# Fitting a nanobody to the DH domain of Rho guanine nucleotide exchange factor 15

The target is the DH domain of human Rho guanine nucleotide exchange factor 15: RMQESLFEVVTSEASYLRSLRLLTDTFVLSQALRDTLTPRDHHTLFSNVQRVQGVSERFLATLLSRVRSSPHISDLCDVVHAHAVGPFSVYVDYVRNQQYQEETYSRLMDTNVRFSAELRRLQSLPKCERLPLPSFLLLPFQRITRLRMLLQNILRQTEEGSSRQENAQKALGAVSKIIERCSAE

The starting binder is a nanobody (VHH): QVQLVESGGGMVQPGGSLRLSCAASGFTFSKSSMSWVRRAPGKGPEWVSYIQRDGDFSLYADSVKGRFTISRDNAKNTLYLQMNSLKPEDTALYYCARGLKLSPSRLYWGQGTQVTVSS

The two are predicted to dock like this:
């Protein structure tokens, strides 16, 4: 149903942002964890995730503004498209650097006892719900692929020739382009 | 040089199961995360699943979650994909890849392994 599919874009973004904030507040901004790392390793491990969080915050705020003004959502794909052609470029940078994040994480776990000890302590906090740091670092990758799936679902439910169909096609095309750019060298 | 060789595909009826294998060489398999990617007829690559180097964390595309299970045997340098409750939409060439790739440009450009689900 169209209304449920539109609401899922909003609710899934809110859930994603909550998880990004947890990653940032617990790990990225931890002085104790930072003290175990060189500035270079900290930068490589976390990449531009704070910029990704900021884009998610702006995107969600715009979605919520549209939803708050009416109990019936007319469309959200124009909002998605507007972000996909500009601000979502941060996802390209993040995903392209994912292999360096993984390599750095693995090396630190193998060779940096202070880092691994502090990381285990942070991961044991109840707010982390037993999820390891790598699962949080994969969130932006997961989000952009899920957003494409949600847009495909919306497009299938639009009427032929409608403005909703056009907006869904544009949004899906733009998000698909982001995903293609993530894979380019 | 990195080599990835997929096998285990075939024809099955909807609801059936298959287990894919990927034999890896030319890199330290136990230190690399791995993915499965598929390409349906007339479509671009679609990421399917990901597994960390030690197997402790896995991630799945929404379209396969609950039906597919990725696993690895680091002693045998082999990656697996157990596919249950197969649907016609799962019909594709399946490839394995190093790392997390949405549409990896460095995928092994060999044959892949064909999975065909037909009723």
């Amino acid at each position: 149903r169209m209304q449920e599919s539109l609401f899922e874009v909003v609710t899934s973004e809110a859930s994603y942002l909550r998880s990004l904030r947890l990653l940032t507040d617990t790990f990225v901004l931890s002085q104790a964890l930072r003290d175990t790392l060189t500035p270079r390793d900290h930068h490589t491990l976390f990449s531009n995730v704070q910029r990704v969080q900021g884009v998610s915050e702006r995107f969600l705020a715009t979605l919520l503004s549209r939803v708050r003004s009416s109990p019936h959502i007319s469309d959200l794909c124009d909002v998605v498209h507007a972000h996909a052609v500009g601000p979502f470029s941060v996802y390209v940078d993040y995903v392209r650097n994912q292999q360096y994040q993984e390599e750095t994480y693995s090396r630190l776990m193998d060779t940096n006892v202070r880092f691994s000890a502090e990381l285990r302590r942070l991961q044991s906090l109840p707010k982390c719900e037993r999820l390891p740091l790598p699962s949080f670092l994969l969130l932006p990758f997961q989000r952009i692929t899920r957003l494409r799936m949600l847009l495909q679902n919306i497009l299938r439910q639009t009427e032929e020739g409608s403005s909703r169909q056009e907006n869904a096609q544009k949004a899906l095309g733009a998000v698909s382009k982001i995903i293609e750019r993530c894979s380019a060298e | 040089q990195v080599q990835l060789v997929e096998s285990g595909g075939g024809m099955v009826q909807p609801g059936g199961s298959l287990r894919l294998s990927c034999a890896a060489s030319g890199f330290t398999f136990s230190k690399s995360s791995m993915s499965w990617v598929r390409r349906a007829p007339g479509k671009g690559p679609e990421w399917v699943s990901y597994i960390q180097r030690d197997g402790d964390f896995s991630l799945y595309a929404d379209s396969v979650k609950g039906r597919f299970t990725i696993s690895r045997d680091n002693a045998k340098n082999t990656l697996y994909l157990q596919m249950n409750s197969l649907k016609p939409e799962d019909t594709a060439l399946y490839y394995c890849a190093r790392g997390l790739k949405l549409s990896p440009s460095r995928l092994y450009w060999g044959q892949g392994t064909q999975v065909t689900v037909s009723s």

The site is mostly helical. On the target, P134, L138 and F141 form a hydrophobic patch, while E102 and D110 offer negative charge. The starting binder meets those acids with S33, K31 and R53, and covers the patch with W47, Y50, Q52, L100 and L102. Its third binding loop, CDR3, also reaches target C182 and S183.

Every structure and binding outcome here comes from a computer prediction, and none is measured. Residues are numbered sequentially along each chain. Each design adds mutations to the template, meaning the best binder so far, and is compared with it.

## CDR3 and its surroundings

Q: What does S105E do in CDR3?

A: The design ranks about level with the template, which stays. Binder S105 has no lasting contact, whereas glutamate lies near target E180 and the binder shifts. Like charges should repel, but no net cost shows.

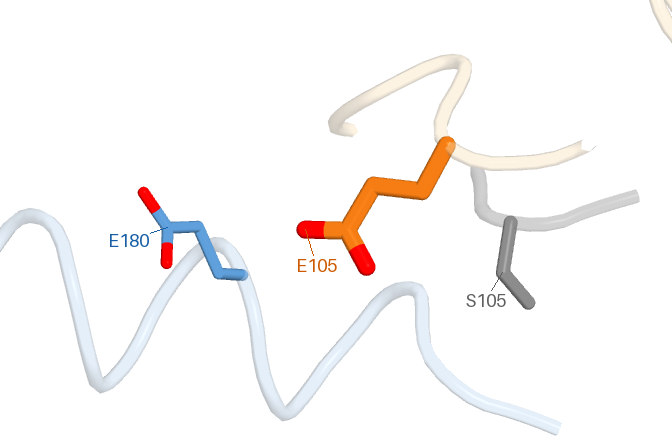
S105E near target E180, with the old binder laid onto the new pose, the old side chain gray, the new one orange and the target blue. Dashes in these pictures mark polar contacts in a single prediction; the text counts only contacts that most of the models share.

Q: How do L102M and R106T, both in CDR3, fare?

A: They rank worse and are dropped. Binder L102 rests against target F141 and C182, while R106 has no regular partner. The model cannot place the mutant reliably, and neither mutation can be singled out.

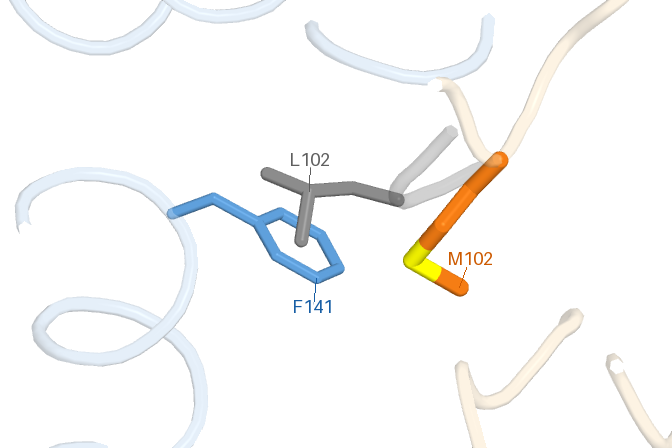
L102M beside target F141, with the old binder overlaid on the new pose.

Q: What happens when K101E reverses a CDR3 charge?

A: The prediction hardly moves, and the template stands. Lysine only grazes target Q99, and glutamate sits more firmly against it, but binder L100 loses target Q98. The gain and loss may cancel.

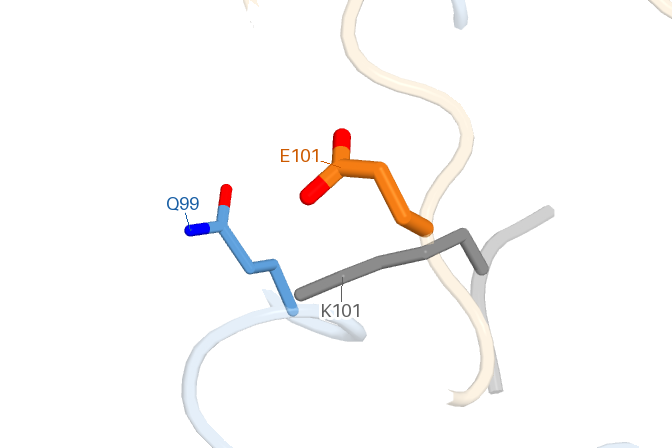
K101E beside target Q99, with the old binder overlaid on the new pose.

Q: What about S33K in CDR1 with L100Y in CDR3?

A: This design is far less likely to bind, by the model, and is discarded. In the template, S33 hydrogen-bonds to target E102, and L100 nestles among target Q98, L138 and F141. Both replacements are larger and may crowd the interface, though there is no dependable pose to confirm that.

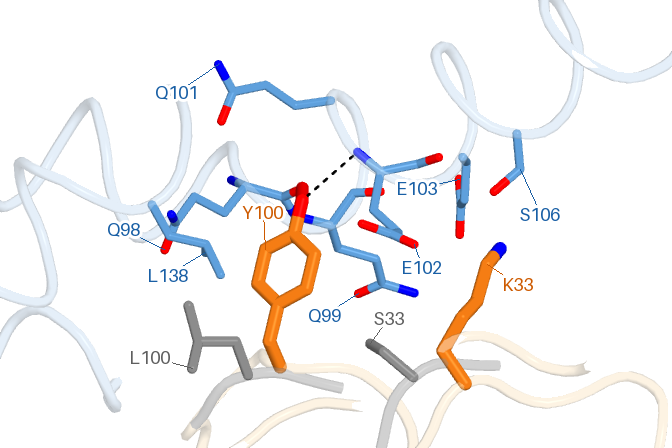
L100Y and S33K, with target residues including Q98, E102 and L138.

Q: Does L102I in CDR3 make a difference?

A: It roughly ties with the template, so leucine stays. Isoleucine keeps target F141 and C182 and adds S183. Elsewhere, binder R106 gains a hydrogen bond to the backbone of target E185, while binder D62 loses its salt bridge to target R146.

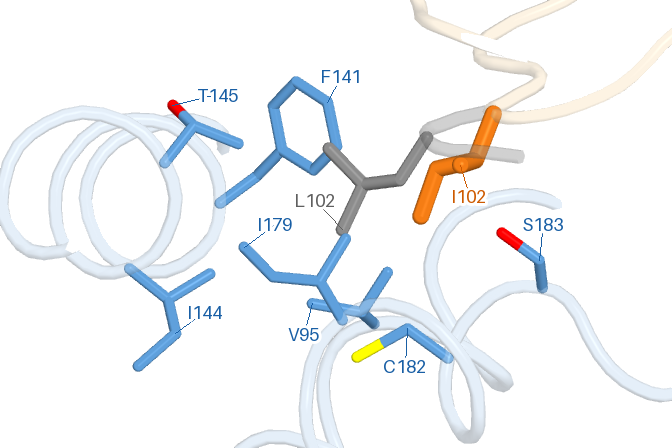
L102I among target residues including F141, C182 and S183.

Q: What follows from L107S in CDR3?

A: The design comes out slightly ahead in the prediction and becomes the template. A greasy side chain gives way to a small polar one, but neither holds a contact with the target, so the interface offers no explanation.

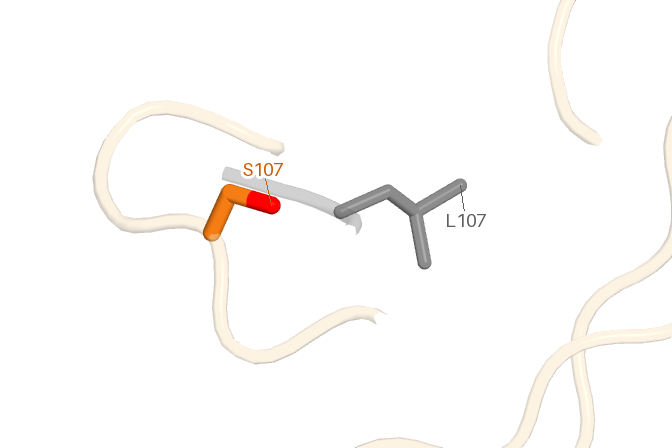
L107S, with no target residue near enough to draw.

Q: How does CDR3 respond to S103V and P104I?

A: The ranking is essentially unchanged, and neither is kept. Binder S103 only brushes target S183 in this template, whereas valine lies against it with a backbone hydrogen bond. Position 104 stays unengaged. Binder K101 also gains a salt bridge to target E185, so added contacts alone do not guarantee progress.

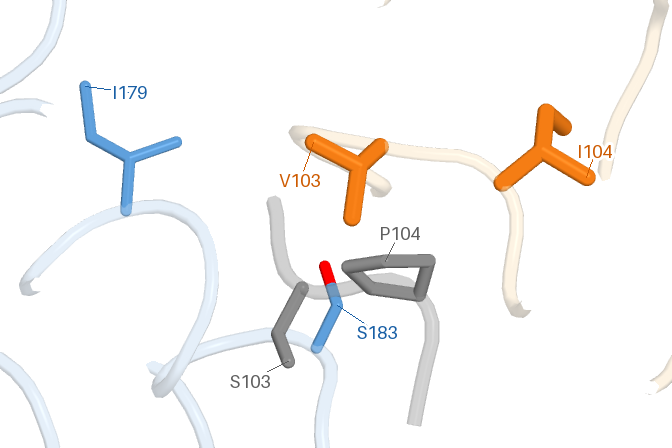
S103V and P104I near target I179 and S183, with the old binder overlaid on the new pose.

Q: What if S58T in CDR2 joins K101E and S103G in CDR3?

A: The combination ranks far worse and is dropped. Binder S58 has no stable partner, and K101 and S103 only skim target Q99 and S183, respectively. Such light contacts do not explain why the mutant has no reliable placement. K101E is neutral alone, although on an earlier template.

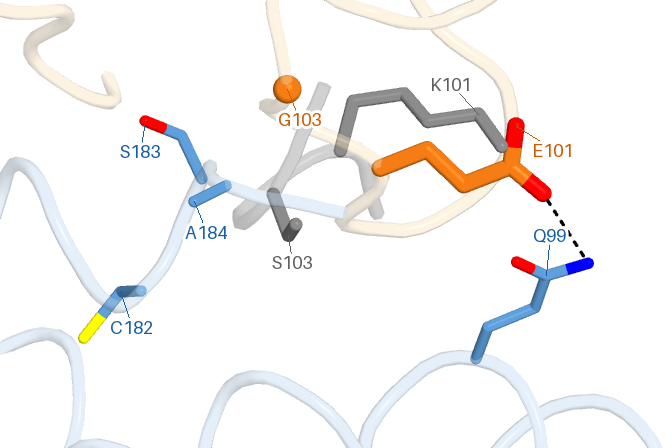
K101E and S103G, with target Q99, C182, S183 and A184.

Q: How does L102I fare alongside its neighbor S103A?

A: The pair is about even by the score and is not retained. Like leucine, isoleucine meets target F141 and makes a backbone hydrogen bond to target S183, which it now also leans against. Alanine, like serine, only grazes S183. Binder K101 gains a hydrogen bond to target Q99, while binder Y50 loses one to target E102.

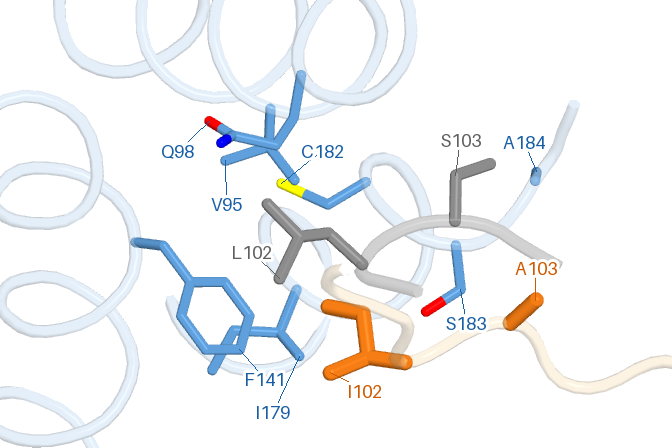
L102I and S103A, with target residues including F141, I179 and S183.

## CDR2, CDR1 and the surface around target E102 and P134

Q: What do Q52L and D54K do in CDR2?

A: The design is expected to be a far stronger binder and becomes the template. Glutamine barely reaches target Y105 and P134, whereas leucine fits against target E102 and P134. Binder D54 has no steady partner, but lysine forms a salt bridge with target D110.

The neighbors rearrange too. Binder R53 moves its salt bridge from target D110 to E102, binder S33 and Y50 release E102, and Y50 hydrogen-bonds to target Q98. Giving each acid a positive partner in CDR2 while covering the proline with leucine plausibly explains the gain, but the mutations share the credit.

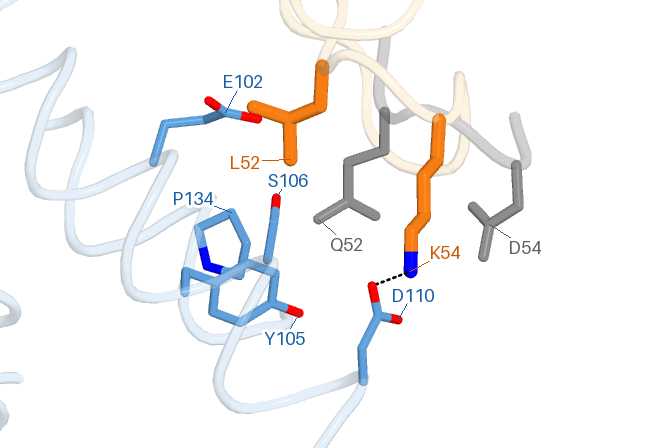
Q52L and D54K, with target E102, Y105, S106, D110 and P134.

Q: What is the effect of S33G in CDR1?

A: It is inferior by the score, so serine stays. Binder S33 has no lasting contact in this template, and glycine only approaches target E102. Binder Y50 and R53 gain hydrogen bonds to E102, while binder L102 loses target I179. These mixed changes give no clear reason for the drop.

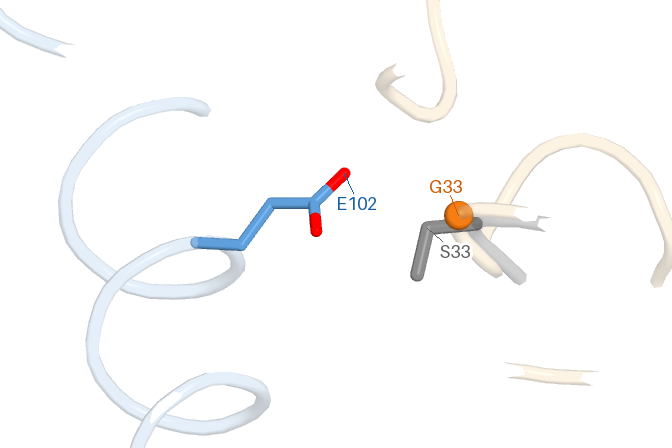
S33G beside target E102.

Q: Where do K54D and G55S in CDR2 leave the design?

A: It comes out behind in the prediction and is set aside. Restoring aspartate removes the salt bridge to target D110, and position 55 is unengaged either way. The binder shifts, and its L52 contact and R53 salt bridge with target E102 disappear. This fits a preference for positive charge near D110, although G55S may contribute.

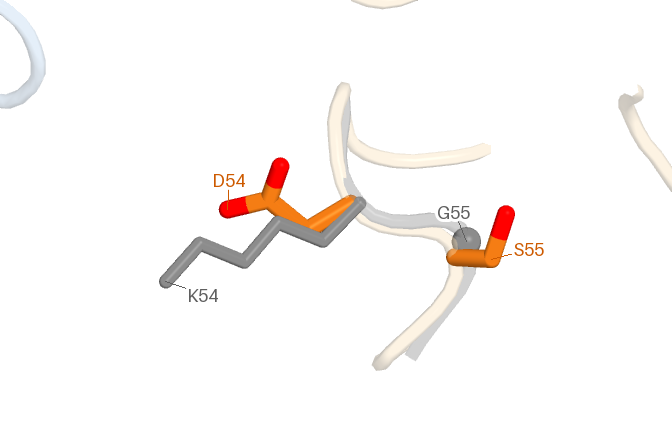
K54D and G55S, with the old binder overlaid on the new pose and no target residue near enough to draw.

Q: What does F57M do in CDR2?

A: The model makes it far less likely to bind, and phenylalanine stays. The ring spans target P132, P134, S135 and L138, whereas methionine reaches only the two prolines. The pose moves, with binder W47 losing target F141 and binder Y50 losing target L138. A broad, rigid ring probably seats the loop better than a flexible chain.

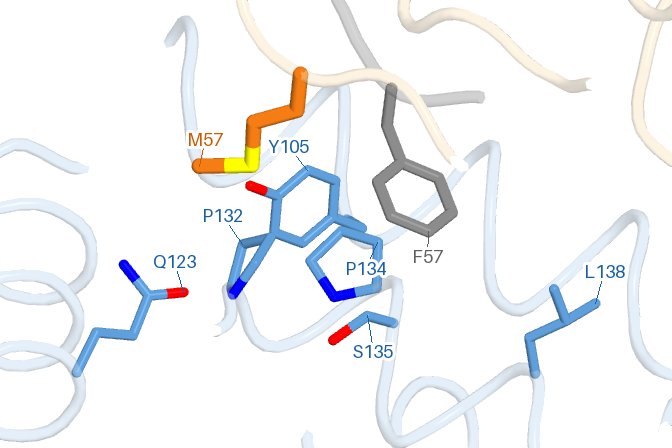
F57M with target residues including P132, P134, S135 and L138.

Q: How about L52G in CDR2 with L100I in CDR3?

A: This pair ranks far worse and is rejected. Binder L52 covers target E102 and P134, and binder L100 touches target Q98 and F141. Glycine removes one side chain and isoleucine reshapes the other. Either could spoil the fit, but the mutant's pose is too uncertain to interpret.

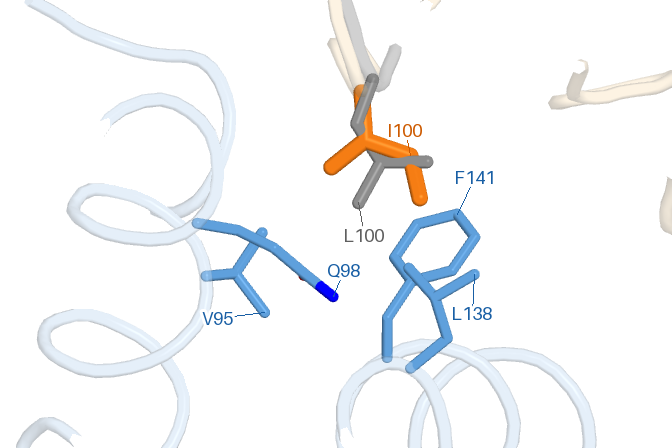
L100I with target V95, Q98, L138 and F141.

Q: What comes of Y50V in CDR2 with S103Q in CDR3?

A: A weaker binder is expected, and the template holds. Tyrosine hydrogen-bonds to target Q98 and lies against target L138, whereas valine lacks the hydroxyl and scarcely reaches L138. Glutamine trades serine's backbone hydrogen bond to target S183 for glancing contacts with target R148, E180 and S183. Either loss could matter.

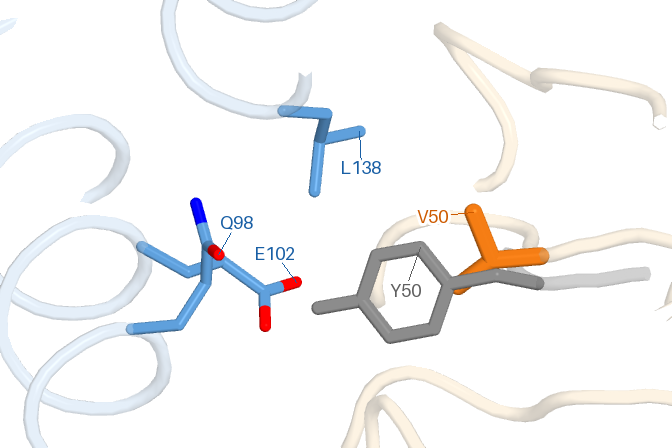
Y50V with target Q98, E102 and L138.

## Across the site, from target S183 to E102

Q: What happens when S33G in CDR1 accompanies S103A and S105G in CDR3?

A: The design is slightly superior by the score, and all three enter the template. Alanine keeps the backbone hydrogen bond to target S183 and adds contact with target E180, while position 105 remains free. G33 again grazes target E102, to which binder Y50 and R53 gain hydrogen bonds. Since S33G alone ranks worse, the CDR3 mutations seem to compensate.

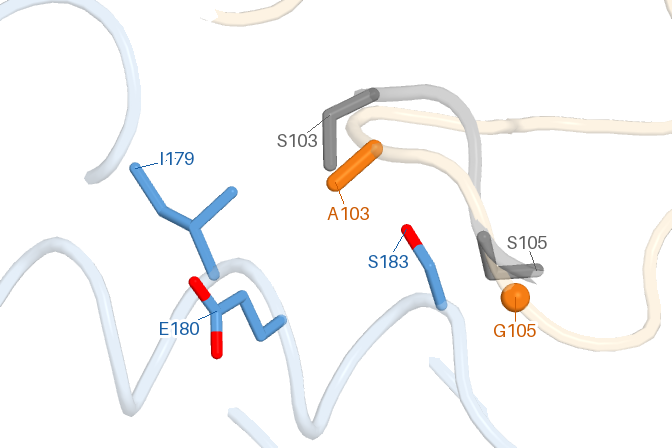
S103A and S105G near target I179, E180 and S183.

Q: How does L52R fare in CDR2?

A: It falls far behind in the prediction, so leucine remains. Arginine still touches target E102 and P134, and adds a salt bridge to E102, contact with target Y105 and a hydrogen bond to target S106. However, binder R53 loses its own bridge to E102, and binder A103 loses its backbone hydrogen bond to target S183. The adjacent arginines may compete for one acid.

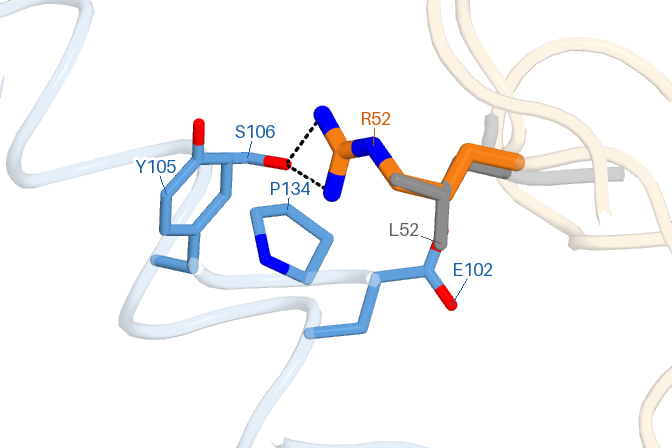
L52R with target E102, Y105, S106 and P134.

Q: What does L102I do in the current CDR3?

A: This time it ranks better and is kept. Both side chains meet target F141 and I179, and the backbone hydrogen bond to target S183 persists, but isoleucine gives up target T145. The contacts do not explain the gain. Given the earlier ties, its branched shape may help only in this altered loop.

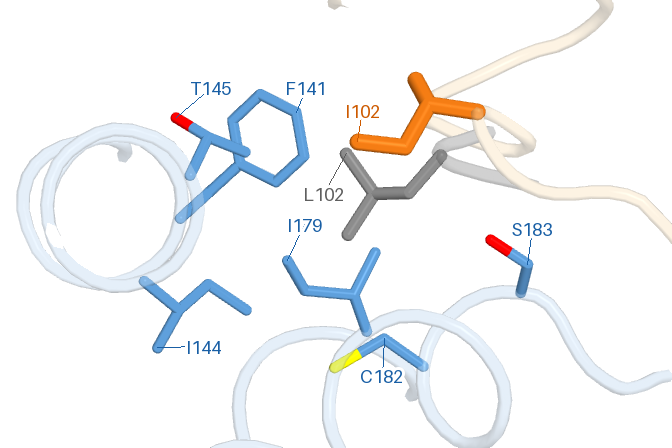
L102I among target residues including F141, T145, I179 and S183.

Q: What if G33S restores the CDR1 serine?

A: The two rank about the same, and glycine stays. Both only brush target E102. Binder K101 gains a salt bridge to target E185, while binder Y50 and R53 lose hydrogen bonds to E102. Glycine therefore appears dispensable here.

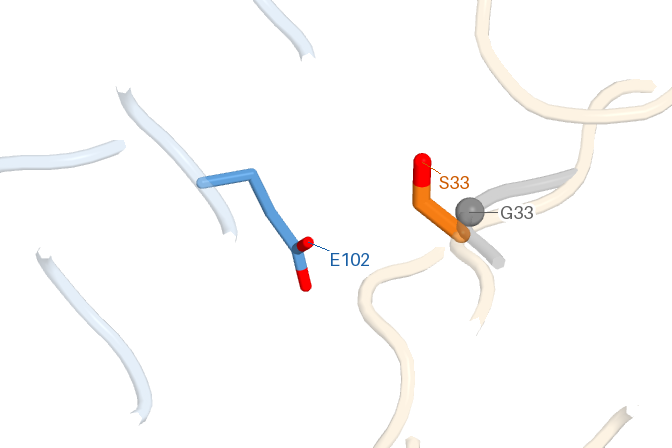
G33S beside target E102.

## The whole interface

The best design carries S33G, Q52L, D54K, L102I, S103A, S105G and L107S. It ranks far better than the starting binder, and its interface is predicted with confidence.

Its sequence is: QVQLVESGGGMVQPGGSLRLSCAASGFTFSKSGMSWVRRAPGKGPEWVSYILRKGDFSLYADSVKGRFTISRDNAKNTLYLQMNSLKPEDTALYYCARGLKIAPGRSYWGQGTQVTVSS

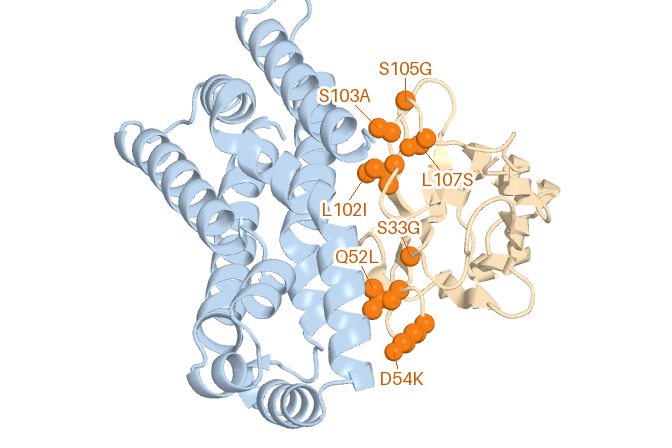
The whole final complex, with the target pale blue, the binder pale orange and the side chains that differ from the start as orange spheres.

In CDR2, the predictions favor leucine at binder position 52 against target P134, followed by positive charges at 53 and 54 for target E102 and D110. They also favor aromatic rings on either side: binder F57 across target P132, P134, S135 and L138, and probably binder Y50, which touches L138 while hydrogen-bonding to target Q98 and E102.

In CDR3, the preferred design puts aliphatic L100 and I102 against target F141 and a small A103 beside target I179 and E180, with backbone hydrogen bonds to target S183. Framework W47 and D62 meet target F141 and R146, though neither is tested by mutation.

The predictions argue most directly against arginine at binder position 52 and methionine at 57. Combinations that replace binder L100, shrink Y50 or L52, or return an acid to position 54 also fall behind. Overall, they favor keeping the hydrophobic patch covered and giving target E102 and D110 each a positive partner.